# An antibody Fv against a bacterial extracellular matrix binding protein

The target, a bacterial extracellular matrix binding protein: MATTTSKAILPKVQVKPAARQSVGAKAEAQNTLIDQSDLSTEEERLAAKHLVEQALIRAIDQINHADKTAQVNQDSINAQNIISKIKPATTVKATALQQIQNIATNKINLIKANNEATDEEQNAAIAQVEQE

The starting Fv, numbered sequentially along its heavy (H:) and light (L:) chains: VH: EVQLVESGGGLVQPGKSLKLSCEASGFFFPFFYMHWVRQAPGRGLESVAYINTKGSTIKYADAVKGRFTVSRDNAKNLLFLQMNILKSEDTAMYYCARGQFLLDYWGQGTMVTVSS VL: DIQMTQSPSSLPASLGDRVTINCQASQDIGKFLNWYQQKPGKAPKLLIYYATDLKDGVPSRFSGSGSGRDSSFTISSLESEDIGSYYCQQSRSTPYTFGPGTKLEIK

Structure prediction before any mutation:
Amino acid sequence: MATTTSKAILPKVQVKPAARQSVGAKAEAQNTLIDQSDLSTEEERLAAKHLVEQALIRAIDQINHADKTAQVNQDSINAQNIISKIKPATTVKATALQQIQNIATNKINLIKANNEATDEEQNAAIAQVEQE
Amino acid sequence: EVQLVESGGGLVQPGKSLKLSCEASGFFFPFFYMHWVRQAPGRGLESVAYINTKGSTIKYADAVKGRFTVSRDNAKNLLFLQMNILKSEDTAMYYCARGQFLLDYWGQGTMVTVSS
Amino acid sequence: DIQMTQSPSSLPASLGDRVTINCQASQDIGKFLNWYQQKPGKAPKLLIYYATDLKDGVPSRFSGSGSGRDSSFTISSLESEDIGSYYCQQSRSTPYTFGPGTKLEIK
């Protein structure tokens, strides 16, 4: 009997291509979310995108080296979870806003400490600081 | 396993055209930016072209603008470089590489020699 | 375009030496810089990305540092397999330009 099974039948190759595609789609979606982070600087968003690309590269390597369907699926799920948690820092703008608020608070305290001004004059100056 | 295989290099005369190909496997090619990078004999690496996932954003080095065109066929996992009006200074090994920021995998290159 | 320079252009060194290669950018690139190794006759290989992070599988004797305009690459103890050319590349803005390279040779 010919070895028809070994010659005529090739494995149905679906699990690894599908896993690689799913991780790639997650990376692209995550980069879109990173671009929407208005509380981040351009540099902070760019750094997050570099991390997404590294996570994608690592995931592709893990999926390619997996021997079992269950491992491929788990590697894909784990990679997608990692990628979904990569967010840009929001530190630089938050620090700058705090510094602006501290300056405003100090100006208000100086205004309130001025014993030559009436209450009405103090309140007008404070309103001007808060408008800034 | 990740593979990038360049082809289409050879000896051509100045002013002629040549089209390079890069065939990708082992990753989902449509979700990767791709690069062409070249290296003249005995010289350093020089970026040539960069193309995003869909082919909607393309950048060229100044030395090749207007003469070279990068394109991709995502259904066939192919990256192309059409090189027109070739000059002797285009003589180089041409590599394709995958990635946007991190060029983590490179092909072995295809040699282009532009000589009278 | 962001211009990249490297120093030295050629570096003779002995096995076991600490080797340092410097890279300079024409403008602030933060930590958006990669390092590649190219052995003779081979394609380049990514070693370090984001100035300091080792790619998986790269030996710990390789390291990178720096931010802004100045970055460096260090091999803590040179091995014979480390011979080749080393290139920095900025990844801050397109085109992602390479430095001219540093050829590392055994004395």

All structures here are predicted, and all binding outcomes are computed from their interfaces rather than measured.

## CDR-H3 and the target helix around Glu53

The first mutant combines H:G99E with H:L102G, and the result is a large predicted loss. In the starting design, H:Gly99 just grazes target Glu53. H:Leu102 hydrogen-bonds to Glu53 through its backbone and lays its side chain against Glu53, Gln54 and Ile57. The mutant cannot be placed reliably on the target, so its contacts are unknown. Glutamate may crowd or repel Glu53, while glycine removes a hydrophobic side chain and loosens the loop. Either could be responsible, and the starting design remains the current lead.

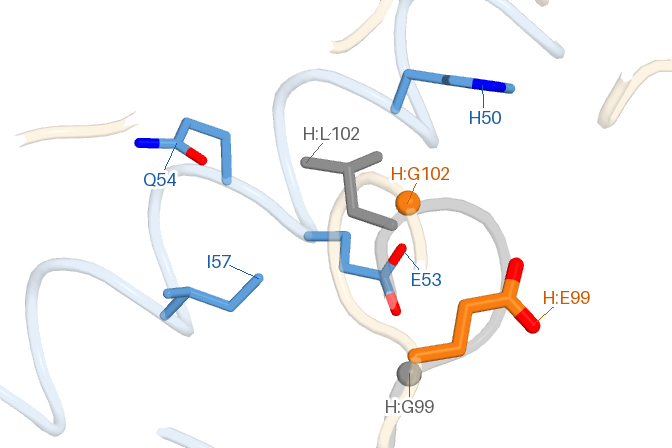
H:L102G and H:G99E laid onto the starting pose near target His50, Glu53, Gln54 and Ile57, with old side chains gray, new ones orange and target residues blue. Each close-up shows one of several predicted models, with close polar atoms joined by dashes; the text follows the consensus of the predictions, so the two can differ.

With H:Q100R, predicted affinity decreases. The backbone at this position hydrogen-bonds to target Glu53 before and after the swap, but arginine brings a positive charge close to target Lys49. Repulsion may contribute in this setting, although the contacts alone cannot show how much. H:Phe32 picks up a contact with target Ile60, yet the current lead keeps its glutamine.

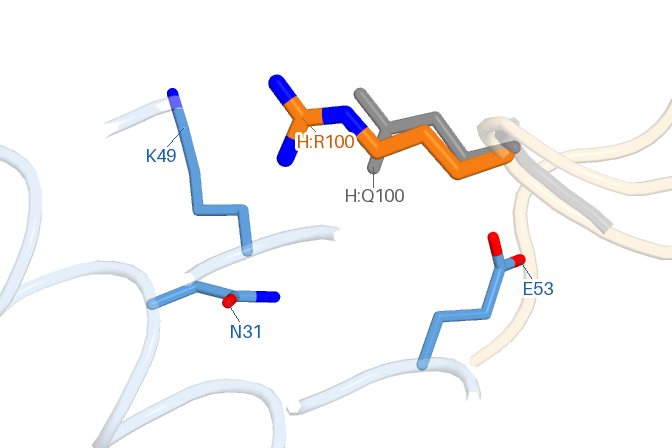
H:Q100R with target Asn31, Lys49 and Glu53.

## Side-chain size and shape in CDR-H1 and CDR-H3

Together, H:F28Y and H:L102I give a predicted gain. In CDR-H1, tyrosine rests against target Gln21 as phenylalanine did, adding a hydroxyl that suits polar surroundings. In CDR-H3, isoleucine preserves the backbone hydrogen bond and all of leucine's contacts, and it also reaches target His50. Elsewhere, H:Thr53 forms a hydrogen bond with target Glu28.

Isoleucine is as large as leucine but branches nearer the backbone, which may fit this stretch of helix more closely. Neither swap is tested alone, so the credit belongs to the pair. Both are carried forward in the new current lead.

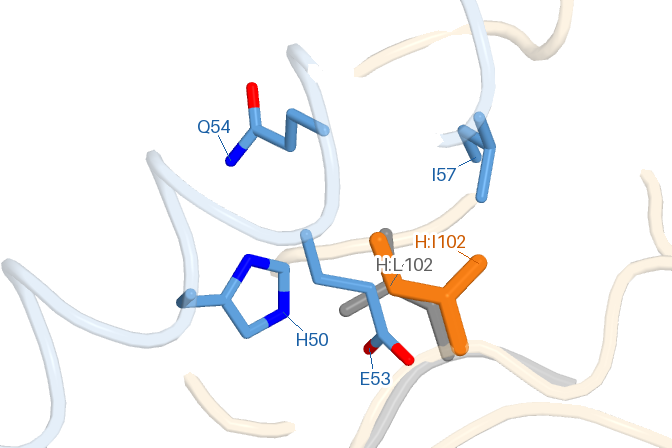
H:L102I with target His50, Glu53, Gln54 and Ile57.

The modelled interface deteriorates with H:D104E. Both acids lie against target Ile57, but glutamate is one methylene longer and brings its negative charge near target Asp61. New contacts appear, including a salt bridge from L:Asp53 to target Arg58. Meanwhile, H:Gly26 loses its backbone hydrogen bond to target Asn64, and H:Ile102 lets go of His50 and Gln54. The longer side chain seems to disturb the seating of the Fv, perhaps aided by repulsion, and aspartate stays.

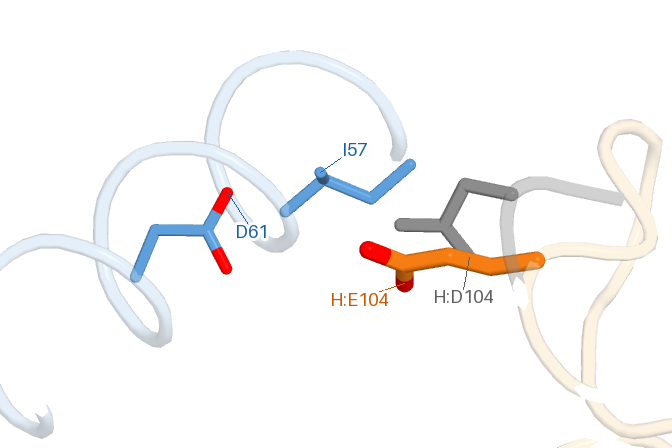
H:D104E with target Ile57 and Asp61.

The next swap, H:F31A, is predicted to boost binding. The phenylalanine in CDR-H1 spans target Gly24, Ala25 and Glu28, whereas alanine touches only Gly24. Nearby, H:Tyr28 now reaches Gly24 as well, and the salt bridge between L:Asp56 and target Arg58 disappears.

A smaller side chain can therefore be favored even though it covers less of the target. Glycine leaves a flat spot on a helix, and removing the bulky ring plausibly lets the loop settle against it. The current lead now carries H:Tyr28, H:Ala31 and H:Ile102.

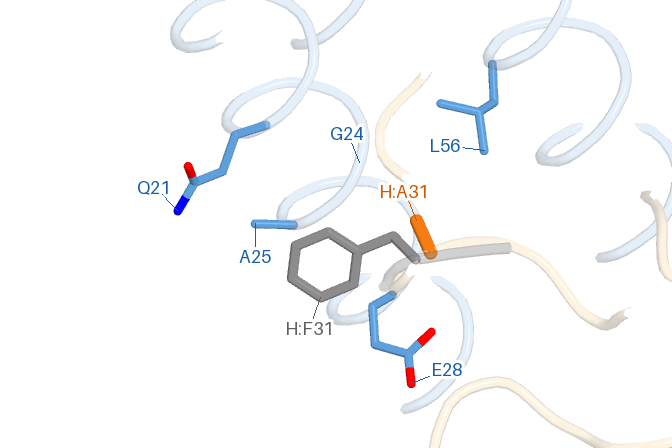
H:F31A with target Gln21, Gly24, Ala25, Glu28 and Leu56.

## Across the heavy-chain loops and CDR-L3

Pairing H:P30G with H:Q100R leaves predicted affinity about the same. Neither proline nor glycine at H:30, in CDR-H1, makes lasting contact with the target. H:Arg100 again keeps the backbone bond to target Glu53 while approaching Lys49, and L:Arg92 loses its salt bridge to target Glu42. These changes bring no clear net cost, and neither swap is retained.

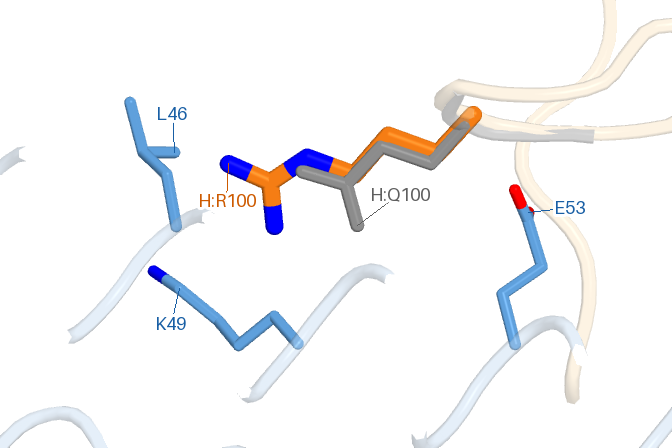
H:Q100R with target Leu46, Lys49 and Glu53.

Combining H:P30G with L:S93K also makes little difference to the modelled interface. L:93 lies in CDR-L3 and, like H:30, has no stable partner on the target before or after the swap. H:Phe32 gains a contact with target Ile57, to no evident benefit. Added flexibility and charge seem to be tolerated at these positions, and the current lead stands.

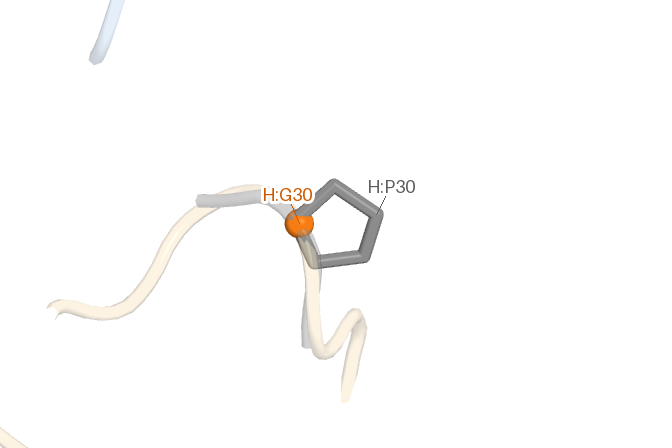
H:P30G, with no target residue near enough to be drawn.

H:Q100R alone, now made in the current lead, is neutral for predicted binding. The backbone bond to target Glu53 persists, and arginine still sits near Lys49. The same swap gave a predicted loss in the starting design, so the like-charge approach cannot be a fixed penalty. Its effect may depend on the surrounding loops, though the contacts do not explain how. Glutamine is kept.

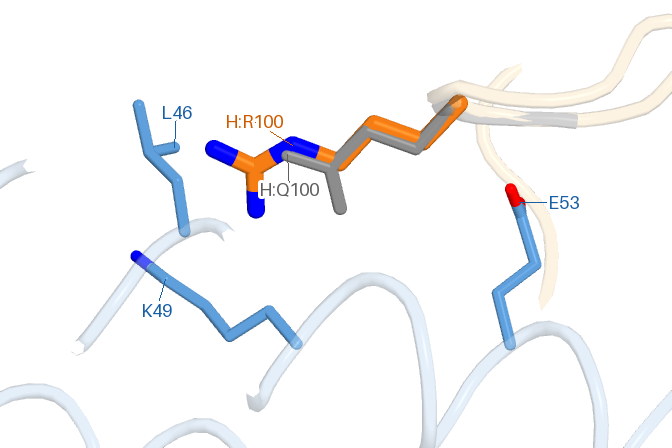
H:Q100R with target Leu46, Lys49 and Glu53.

The mutant carrying H:L103F and L:S93K is a comparable predicted binder, and it is not adopted. H:103 sits between two CDR-H3 residues that touch target Ile57, yet neither leucine nor phenylalanine engages the target from here. L:Lys93 again finds no partner, and the H:Phe32 contact with Ile57 reappears. Being next to an interface residue in sequence does not put a side chain in the interface.

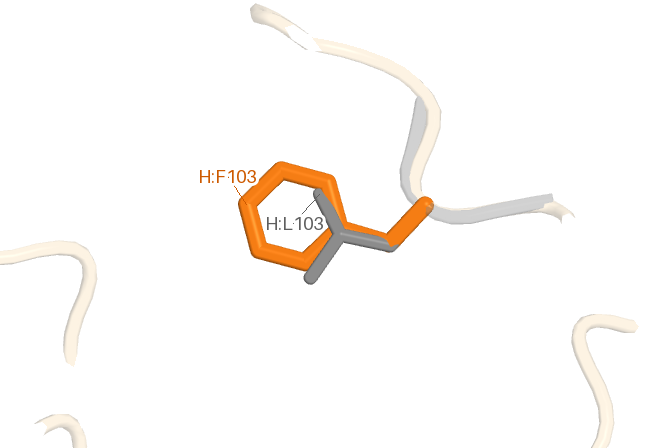
H:L103F, with no target residue within drawing range.

Predicted affinity holds steady with H:K54S in CDR-H2. The lysine only brushes target Glu28, and serine makes no sustained contact. Opposite charges might suggest a useful salt bridge, but a flexible lysine that seldom meets its partner probably contributes little. The current lead is unchanged.

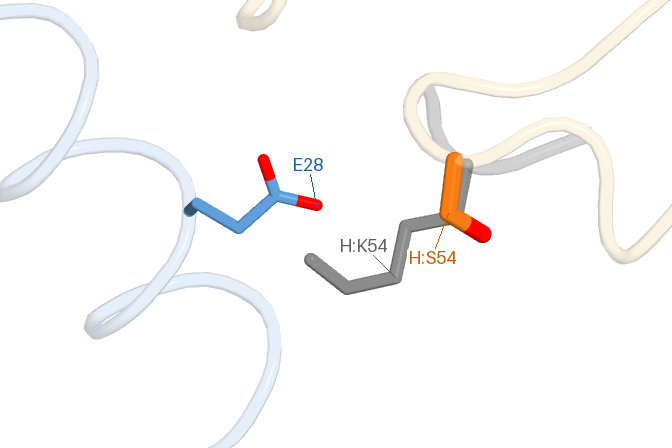
H:K54S with target Glu28.

## The heavy-chain loops and the light-chain face

H:G26T with L:Y49N makes a poorer predicted binder. Threonine in CDR-H1 retains glycine's backbone hydrogen bond to target Asn64. The framework residue L:Tyr49 lies against target His50 and Gln54; asparagine hydrogen-bonds to both but stays packed only against Gln54. L:Asp53 gains a hydrogen bond to Gln54 and L:Asp56 regains its salt bridge to Arg58, while H:Thr53 no longer presses against target Glu28.

The extra polar bonds may fail to replace the broad surface of the ring, since they must compete with water. Threonine could also strain a backbone suited to glycine. The two effects cannot be separated, and both swaps are dropped.

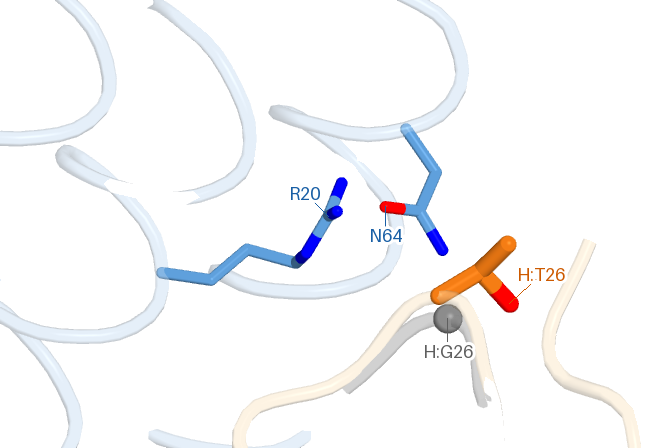
H:G26T with target Arg20 and Asn64.

A large predicted loss follows H:G26Q with H:G99I. Both swaps put side chains where glycine sat close to the target, beside Asn64 in one case and Glu53 in the other. No dependable binding pose emerges, and the current lead stays. Both mutants that replace H:Gly99, one with a charged residue and one with a hydrophobic residue, end this way. That suggests a lack of room, although each also carries a second swap.

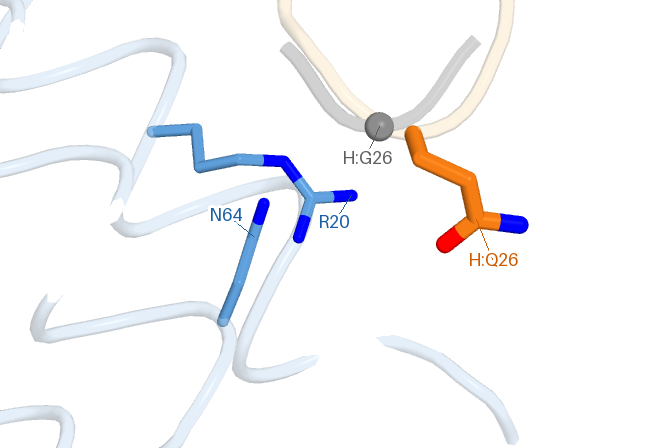
H:G26Q laid onto the current lead's pose, with target Arg20 and Asn64.

On its own, H:L103F produces no appreciable predicted change. Neither side chain makes steady contact with the target, which agrees with the earlier pairing with L:S93K. The position appears to accept a larger hydrophobic residue without benefit, so leucine remains.

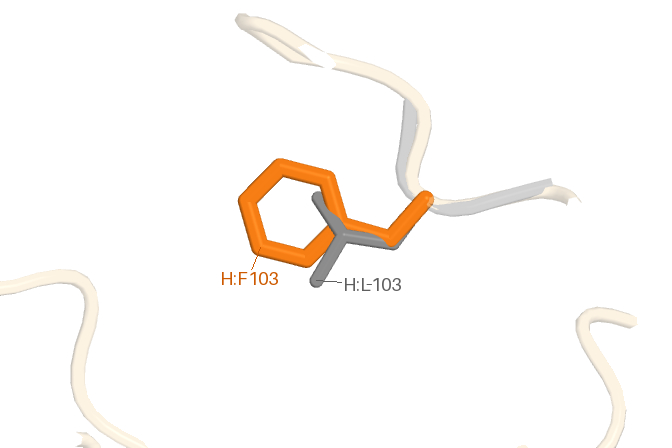
H:L103F, with no target residue close enough to show.

The modelled interface deteriorates sharply with H:Y28S and L:F32K. H:Tyr28 covers target Arg20, Gln21 and Gly24, while serine reaches only Arg20. In CDR-L1, L:Phe32 covers target Leu46, Ala47 and His50, while lysine holds only Leu46. H:Ile102 also loses its packing against His50 and Glu53, and H:Thr53 against Glu28, although the L:Asp56 salt bridge to Arg58 returns.

Removing a ring from each of two separate patches probably unsettles the whole pose. How the cost divides between them is unknown, and the current lead keeps both aromatics.

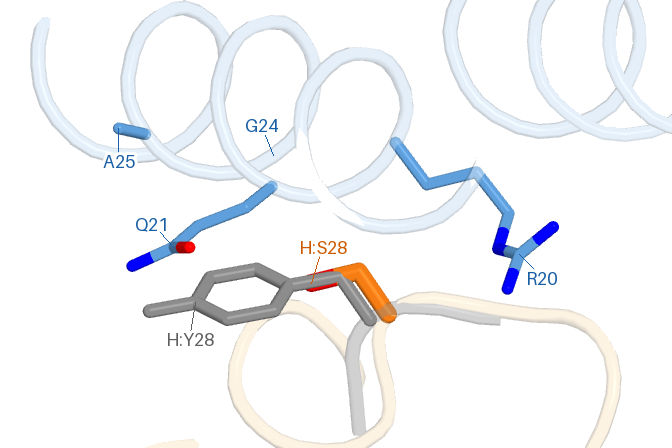
H:Y28S with target Arg20, Gln21, Gly24 and Ala25.

L:S91T, in CDR-L3, has essentially no effect on predicted affinity. The serine hydrogen-bonds to target His50 in the starting design but has no consistent contact in the current lead, and threonine has none either. H:Phe32 once more touches target Ile57. The added methyl group appears to be accommodated, but it is not carried forward.

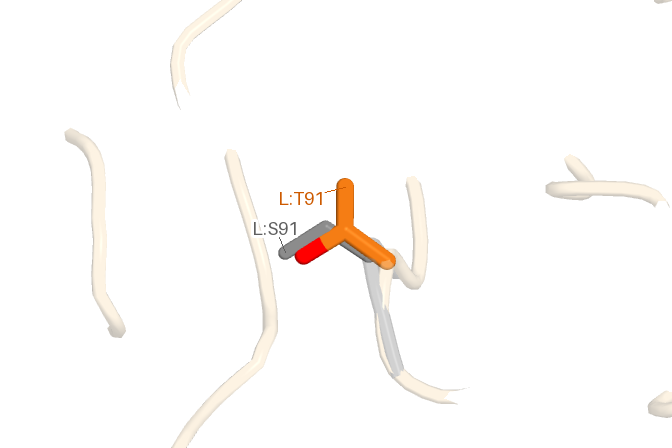
L:S91T, with no target residue near enough to appear.

H:D104Q with L:Y49L is predicted to diminish binding greatly. Glutamine keeps the contact with target Ile57 and hydrogen-bonds to Asp61, while leucine retains tyrosine's contact with Gln54 but loses His50. L:Ser91 bonds to His50 and L:Phe32 reaches target Glu43. However, H:Tyr28 slips off Gly24, and H:Ile102 off His50 and Gln54.

H:Ile102 loses the same contacts with H:D104E, so extra length at H:104 may matter even without a negative charge. Losing the L:Tyr49 ring may add to the damage, and neither swap is kept.

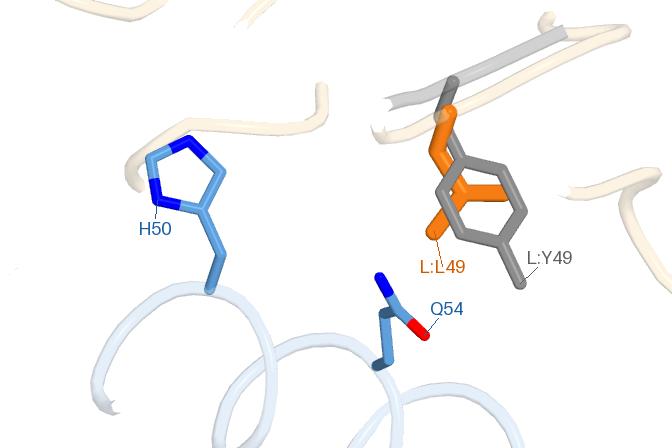
L:Y49L with target His50 and Gln54.

## The interface as a whole

The best design overall carries H:F28Y, H:F31A and H:L102I. It is a better predicted binder than the starting Fv, and its interface is modelled with confidence.

Its sequence: VH: EVQLVESGGGLVQPGKSLKLSCEASGFYFPAFYMHWVRQAPGRGLESVAYINTKGSTIKYADAVKGRFTVSRDNAKNLLFLQMNILKSEDTAMYYCARGQFILDYWGQGTMVTVSS VL: DIQMTQSPSSLPASLGDRVTINCQASQDIGKFLNWYQQKPGKAPKLLIYYATDLKDGVPSRFSGSGSGRDSSFTISSLESEDIGSYYCQQSRSTPYTFGPGTKLEIK

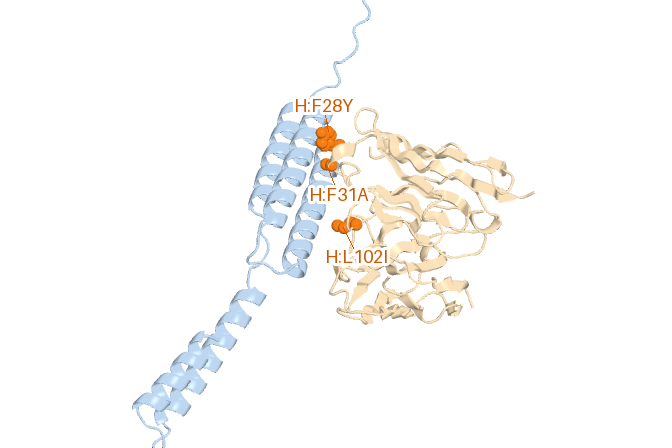
The whole final complex, with the target pale blue, the binder pale orange and the side chains that differ from the start as orange spheres.

The predictions favor a binder centered on the target helix from Leu46 to Ile57. The backbones of H:Gln100, H:Phe101 and H:Ile102 hydrogen-bond to target Glu53. Around it, H:Phe101 covers Leu46, Lys49 and His50, and the branched hydrophobic H:Ile102 extends from His50 to Ile57. Glycine at H:99 and the short aspartate at H:104 appear to suit this arrangement.

On the light chain, the favored design keeps aromatic rings at L:32 and L:49, both meeting target His50 alongside L:Tyr50, with L:Arg92 paired to Glu42 and Glu43. On the helix bearing target Gly24, it combines an aromatic H:Tyr28 with a small H:Ala31, while H:Thr53 bonds to Glu28. H:Gly26 stays beside target Asn64.

The predictions argue against filling H:99, lengthening H:104, or trading the rings at H:28, L:32 and L:49 for non-aromatic side chains, though much of that evidence comes from paired swaps. Arginine at H:100 is neutral at best, and the swaps tried at H:30, H:54, H:103, L:91 and L:93 offer no predicted gain. Close fit against the helices appears to count for more than extra hydrogen bonds or salt bridges.